Fitting an antibody to a polar patch on arsenate reductase

A protein surface rich in charged and amide side chains is awkward to bind. Water already suits those groups, so a binder must make up for the water it displaces, and positive and negative charges lie close together. An antibody Fv faced that problem on arsenate reductase from a Porticoccaceae bacterium, at a site centred on a helix and the loop after it.

Target sequence: MTTIIYGINNCDSVQKAKRWLVENQIDFSFHDFRKDGLEHKLVLRWVGKIQWDLLLNRRGTTWRGIDQKIKNDIDGATIVNFLCDHPTVIKRPVLEHGDLLLVGFNEIDYMQLFK

Starting antibody: VH: EVQLQESGPSLVKPSQTLSLTCSVTGDSVSRRAWSWIRKFPGNKLEYMGYIRADGITYYHPSLKSRISITRDTSKNQHYLQLSSVTTEDTATYYCANLGLGYWGEGTLVTVSA VL: DIVLTQSPATLSVTPGDSVSLSCRASQSVDDFLHWYQQKSHESPRLLIKYASILESGIPSRFSGSGSGTDFTLSINSVETEDFGMYFCQQLGGRPLTFGGGTKLEIK

This is the structural model for those sequences.
Amino acid sequence: MTTIIYGINNCDSVQKAKRWLVENQIDFSFHDFRKDGLEHKLVLRWVGKIQWDLLLNRRGTTWRGIDQKIKNDIDGATIVNFLCDHPTVIKRPVLEHGDLLLVGFNEIDYMQLFK
Amino acid sequence: EVQLQESGPSLVKPSQTLSLTCSVTGDSVSRRAWSWIRKFPGNKLEYMGYIRADGITYYHPSLKSRISITRDTSKNQHYLQLSSVTTEDTATYYCANLGLGYWGEGTLVTVSA
Amino acid sequence: DIVLTQSPATLSVTPGDSVSLSCRASQSVDDFLHWYQQKSHESPRLLIKYASILESGIPSRFSGSGSGTDFTLSINSVETEDFGMYFCQQLGGRPLTFGGGTKLEIK
């Protein structure tokens, strides 16, 4: 069963997640949005695993800078393109472990997933 | 403060099984990964294996046929068993949490006829 | 296995000197590298975690730098209590591995 962390390398929450996995002897790979890109097929896989609105970081500067008309038009049909166009609105990190997806770093959620 | 303490025999005969206990205080054995390491004469450190919070074990390939790491969560302990020992297994044995860098005091085990 | 190569094997210095110890990994371990000091008859003491983070209670004359494959432990103005063995340990790959050590000794 594979474990993949997605995010941006110098983000504090991404570093906390990576260190937690290392401290708990869990093998993983890291996919950097900026270095490795963000393909439509990857985002499509994520939205098949969780409700897409859970992926949105509505508290960040990227979200605040997006036109309100664009935000109002986000739905299940547009979300994949929207996230690929604005990868920094995605909550970081995204952890993929088999068929399960966690968004953001929360130590209790990580402990429960790898219990 | 997390503290680790090894215990067990200091002398084991060849072909016997070495059994060591690590007692953990200040944290739960079931919440972290716990490792065994040994230091040979000449200061070479060798990683032996771990037991994860979920009970999954890993053993170094060179030891895989002889090693077992188990735990007892009710006693807050984890254990090392190394079977069919030879004089080459003479070392100081440590239990540790290598992610956090916490080590026990170590216990010298001599394998001698 | 990820091989950690420490150099020099032995470093002879006078108290007050500043020194640098090298640890090189055979493949990238990102910042997943710890530095330890081990004196005779003692267990390893964590000095630096994740390449550059000073462990609580460790004197500020110790510092760490590097990422990927090249790592350095620096001791500014060595004190007599600093003599002993120094090991690096990587947590970036399985199995976990240790460097061969650097002995810091009085000149």

All structures and binding effects described here came from computer modelling, with nothing measured at the bench. Numbering runs sequentially along each chain. Antibody residues are marked VH or VL, and unmarked residues belong to the target.

At the start, VL covered the helix. VL F32 lay against K18, R19 and V22, VL Y50 against R19 and E23, and VL L91 against V22, while VL D31 formed a salt bridge with R19. In the loop, VH A33, VH Y50 and VH R52 gathered around Q25, and VL R94 paired with D27. Each step made a mutation in the running best.

The first step, VH G99P, sent computed binding sharply down. The glycine in CDR-H3 had only grazed E23, and the proline variant could not be placed reliably. Proline restricts the backbone, so it may have prevented a loop shape that glycine allowed.

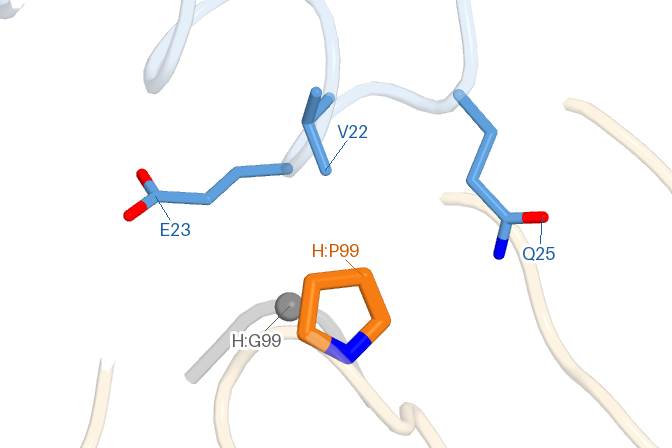
VH G99P near E23, V22 and Q25, with the old side chain gray, the new one orange and target residues blue. Dashes in these pictures mark polar contacts in a single prediction; only those that persist from model to model count as bonds in the text.

VH R52N scored far below the running best. Arginine had rested against Q25 from CDR-H2, whereas asparagine left the binding geometry uncertain. The shorter side chain perhaps lacked the reach to cover that glutamine.

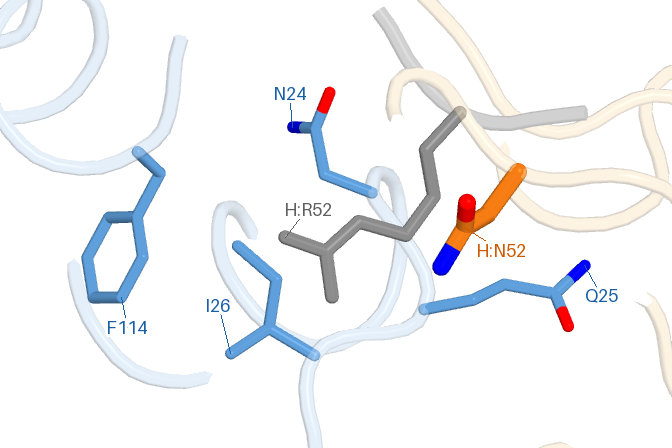
VH R52N with target residues N24, Q25, I26 and F114.

With VL F32D, predicted affinity fell steeply. The CDR-L1 ring had covered V22 and the long side chains of K18 and R19, and no dependable complex emerged without it. A complementary charge was apparently no substitute for that broad nonpolar surface.

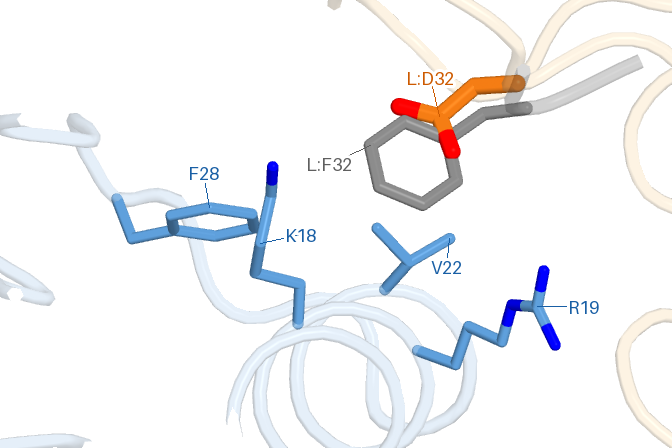
VL F32D laid onto the earlier design's pose, beside K18, R19, V22 and F28.

The predicted effect of VH R32L was negative. This CDR-H1 arginine had merely brushed N24, yet the leucine variant had no trustworthy placement. So faint a contact did not explain the loss.

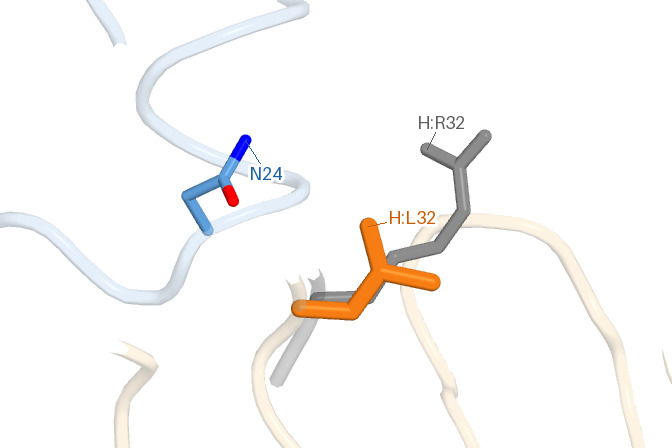
VH R32L beside target residue N24.

VL Y50W raised predicted affinity and was carried forward. In CDR-L2, tryptophan gave up tyrosine's hydrogen bond to E23 but spread across V22 as well as R19 and E23, suggesting that a larger ring suited the helix face. Elsewhere, VH L100 settled against E23, VL D30 gained a salt bridge with K18, and VL D31 a hydrogen bond to Q15.

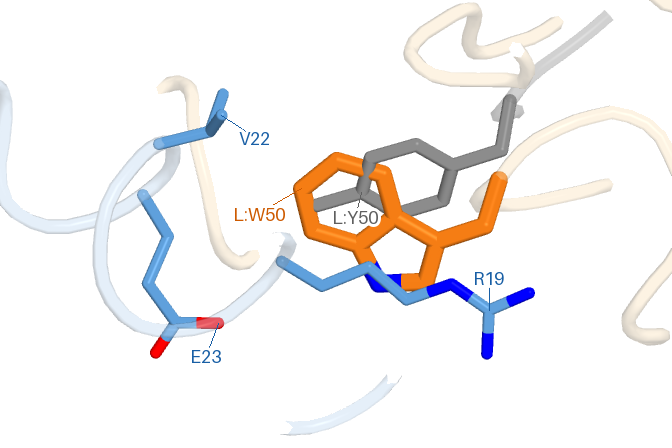
VL Y50W with target residues R19, V22 and E23.

At the same position, VL W50S drove computed binding far down. Serine was probably too small to replace the ring's coverage of R19, V22 and E23, and the antibody's position became uncertain.

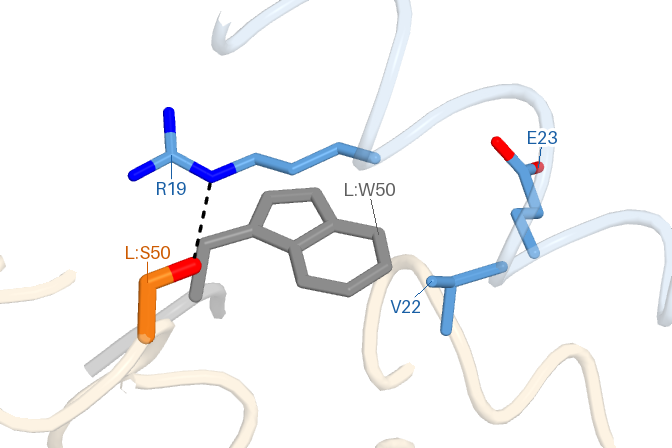
VL W50S with target residues R19, V22 and E23.

VH L100R scored above the running best and was kept. Like leucine, the CDR-H3 arginine leaned on E23, but it also formed salt bridges with E23 and E107. Its hydrocarbon stem seemed to preserve the packing while its positive tip served both acids.

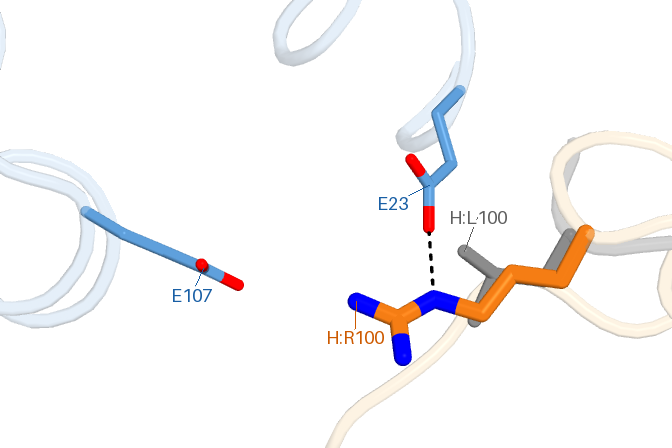
VH L100R with target residues E23 and E107.

Predicted affinity fell a long way with VH Y50Q. The CDR-H2 glutamine kept tyrosine's contact with Q25 and even added a hydrogen bond to it. However, VH A33 parted from N24, VH R52 from Q25 and VL D30 from Q15. The ring may have held the surrounding interface in place better than a flexible amide could.

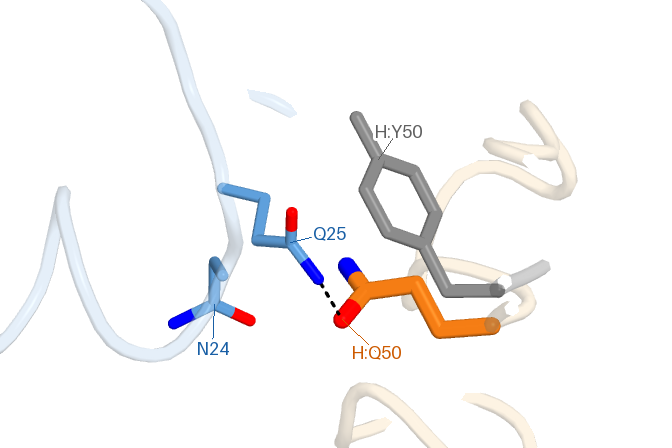
VH Y50Q with target residues N24 and Q25.

VL L96S brought computed binding down. Leucine in CDR-L3 had skimmed Q25, while serine made no lasting contact. VL D30 also lost its hydrogen bond to Q15, and VL F32 its contact with R19, hinting that leucine supported the site indirectly.

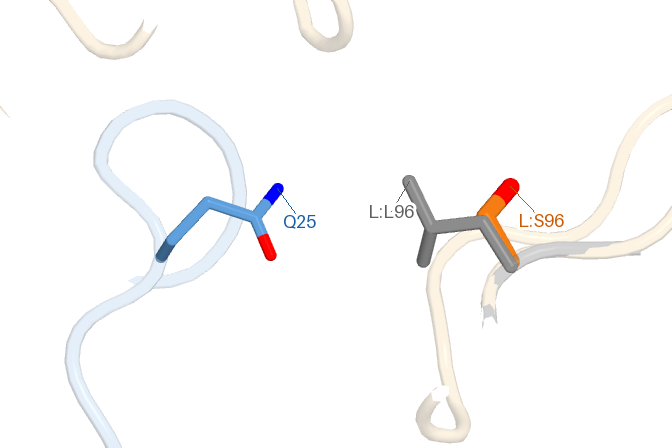
VL L96S beside target residue Q25.

For VH A33V the predicted effect was positive, and the mutation joined the running best. Alanine in CDR-H1 had by then been touching only N24. Valine reached both N24 and Q25, and VL R94 gained a hydrogen bond to Q25. A little more bulk plausibly tightened the fit around that glutamine.

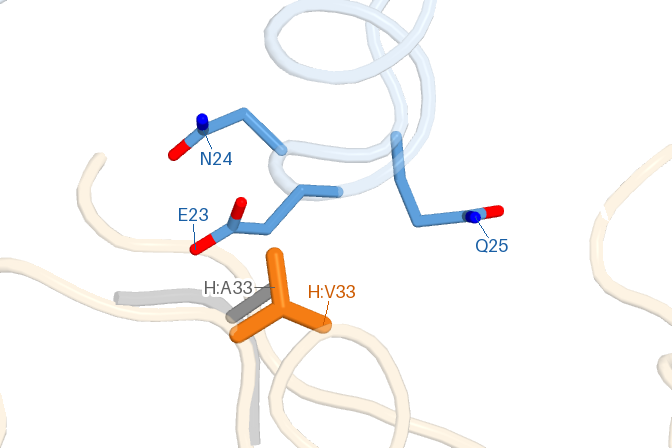
VH A33V with target residues E23, N24 and Q25.

VL L91Y scored below the running best. The CDR-L3 leucine had been in only light contact with V22 and Q25, whereas tyrosine pressed against V22 and E23. Meanwhile VH V33 lost Q25 and VH R100 its packing against E23, so the ring may have crowded its neighbours.

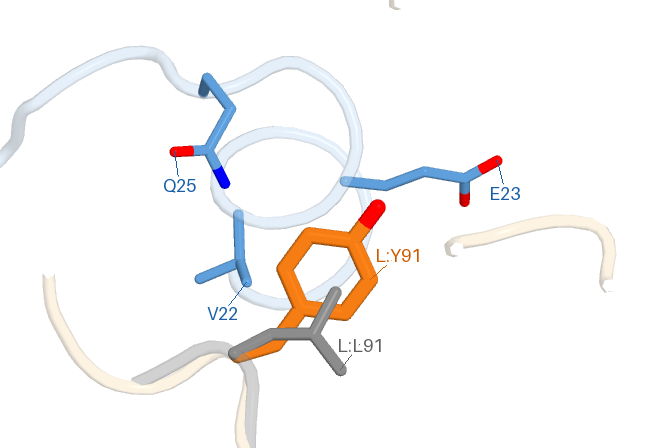
VL L91Y with target residues V22, E23 and Q25.

The reversion VL W50Y lowered predicted affinity. Tyrosine kept the R19 contact and recovered its hydrogen bond to E23, but no longer covered V22. This supported the idea that covering the valine was worth more than that exposed hydrogen bond.

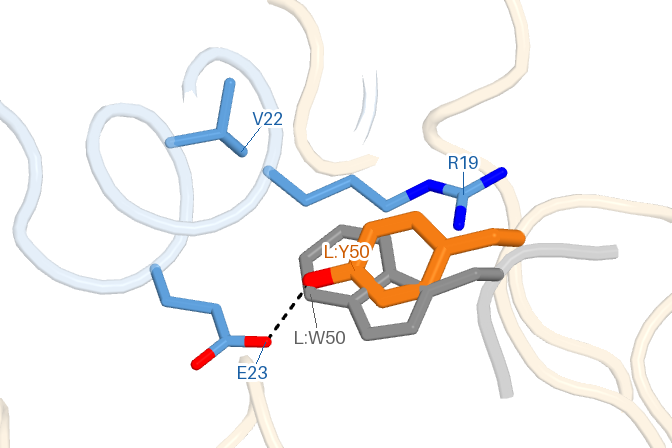
VL W50Y with target residues R19, V22 and E23.

VL F32R had a strongly negative predicted effect. Phenylalanine's contacts with K18, R19 and V22 gave way to a salt bridge with D109, and the antibody sat differently on the target. Repulsion from K18 and R19 may have disfavored the original arrangement.

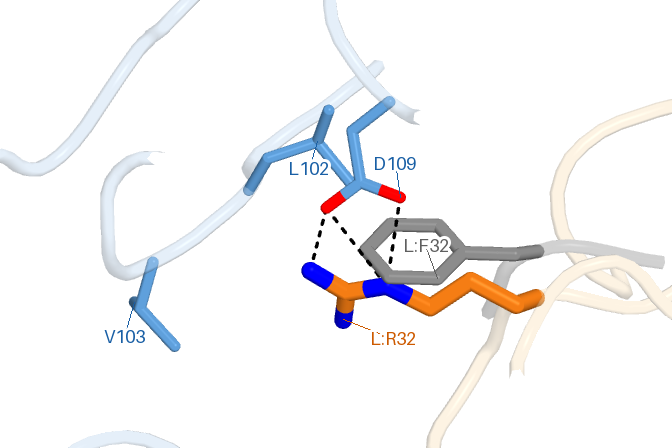
VL F32R near L102, V103 and D109, with the old binder laid onto the new pose.

Computed binding went far down with VL F32V. Where the ring had spanned K18, R19 and V22, valine only just reached V22. VL D30 lost its bonds to Q15 and K18, and VH R100 its packing against E23. Nonpolar character alone seemed insufficient without the ring's size and shape.

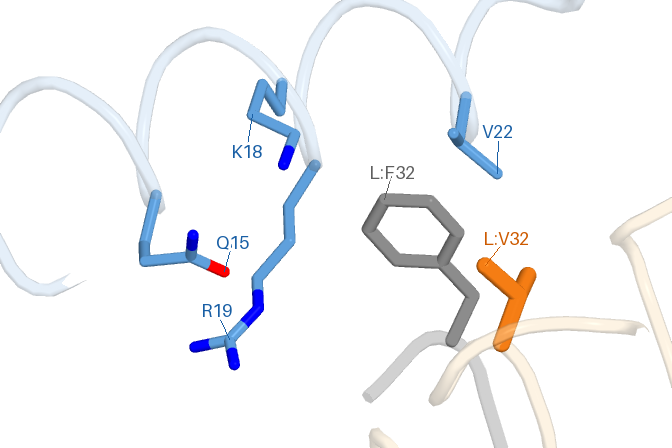
VL F32V with target residues Q15, K18, R19 and V22.

VH Y50H scored about level with the running best, so tyrosine stayed. Histidine lay against Q25 as tyrosine had. Set beside the glutamine result, this suggested that a flat ring mattered more here than tyrosine's hydroxyl.

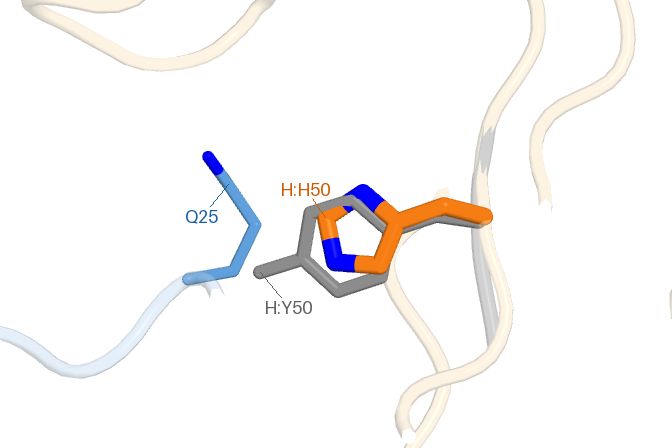
VH Y50H beside target residue Q25.

VL D31L left predicted affinity about unchanged and was not kept. Aspartate in CDR-L1 had bonded to Q15 and R19, while leucine scarcely met Q15. Contacts from VH R100 to E23, VL D30 to Q15 and VL F32 to R19 were also lost. The contacts did not explain why this cost so little.

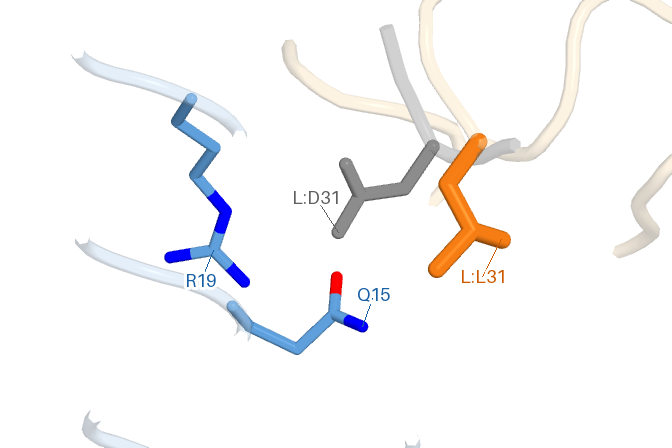
VL D31L with target residues Q15 and R19.

The predicted effect of VL I53E was roughly neutral, and isoleucine remained. In CDR-L2, a marginal contact with R19 became a salt bridge. The attraction may only have repaid the cost of drawing water away from both charges.

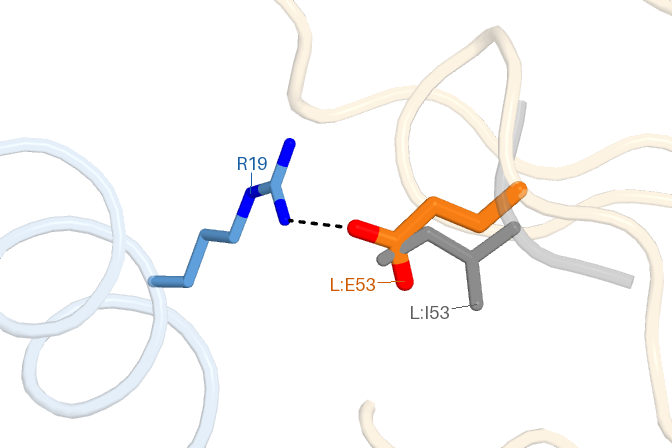
VL I53E beside target residue R19.

With VH G99H, computed binding went steeply down. Unlike glycine, which hardly reached E23, histidine pressed against V22, E23 and Q25, hydrogen bonding to Q25 and the V22 backbone. But neighbouring VH R100 lost its E23 packing and its E107 salt bridge. As with proline, the loop seemed to need glycine's small size or backbone freedom.

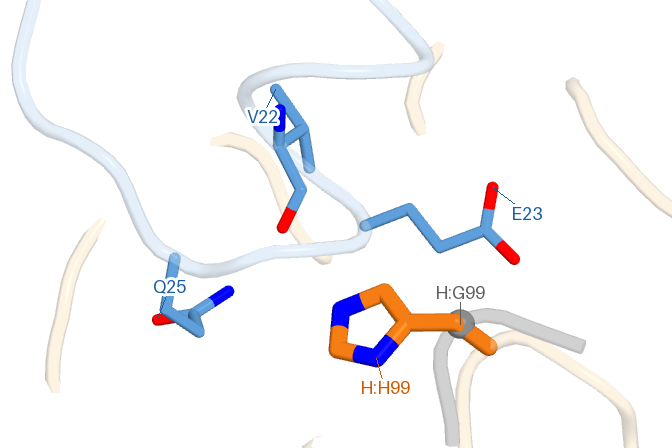
VH G99H with target residues V22, E23 and Q25.

The best design overall was VL Y50W + VH L100R + VH A33V. It scored far above the starting antibody, and its interface was modelled with confidence.

Final antibody: VH: EVQLQESGPSLVKPSQTLSLTCSVTGDSVSRRVWSWIRKFPGNKLEYMGYIRADGITYYHPSLKSRISITRDTSKNQHYLQLSSVTTEDTATYYCANLGRGYWGEGTLVTVSA VL: DIVLTQSPATLSVTPGDSVSLSCRASQSVDDFLHWYQQKSHESPRLLIKWASILESGIPSRFSGSGSGTDFTLSINSVETEDFGMYFCQQLGGRPLTFGGGTKLEIK

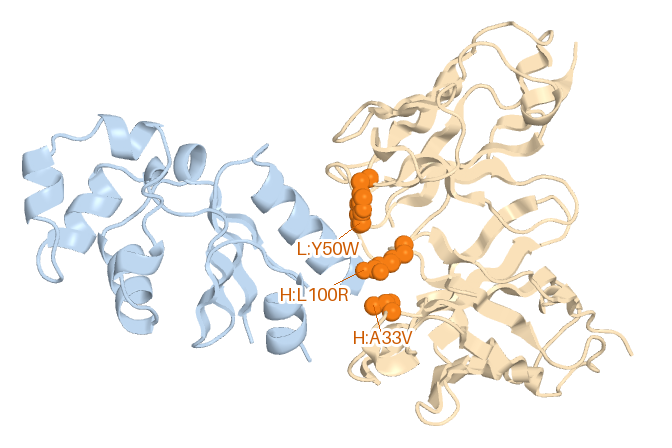
The whole final complex, with the target pale blue, the binder pale orange and side chains that differ from the start as orange spheres.

Along the target helix, the predictions favored broad aromatic side chains: phenylalanine at VL 32 over K18, R19 and V22, and tryptophan at VL 50 over R19 and V22. For the acidic pair E23 and E107, they favored a long, positive arginine at VH 100. Around Q25 they preferred a close fit, built from valine at VH 33, a ring such as tyrosine or histidine at VH 50, and arginine at VH 52. VL D30, VL D31 and VL R94 supplied partners for K18, R19 and D27, although removing or adding a salt bridge to R19 made little computed difference.

The predictions argued against shrinking the VL rings, putting a charge at VL 32, or adding bulk at VL 91. They also favored keeping VH G99, VH R32 and VL L96, despite how little these touched the target. Extra contacts tended to help predicted binding only when the neighbouring residues kept theirs.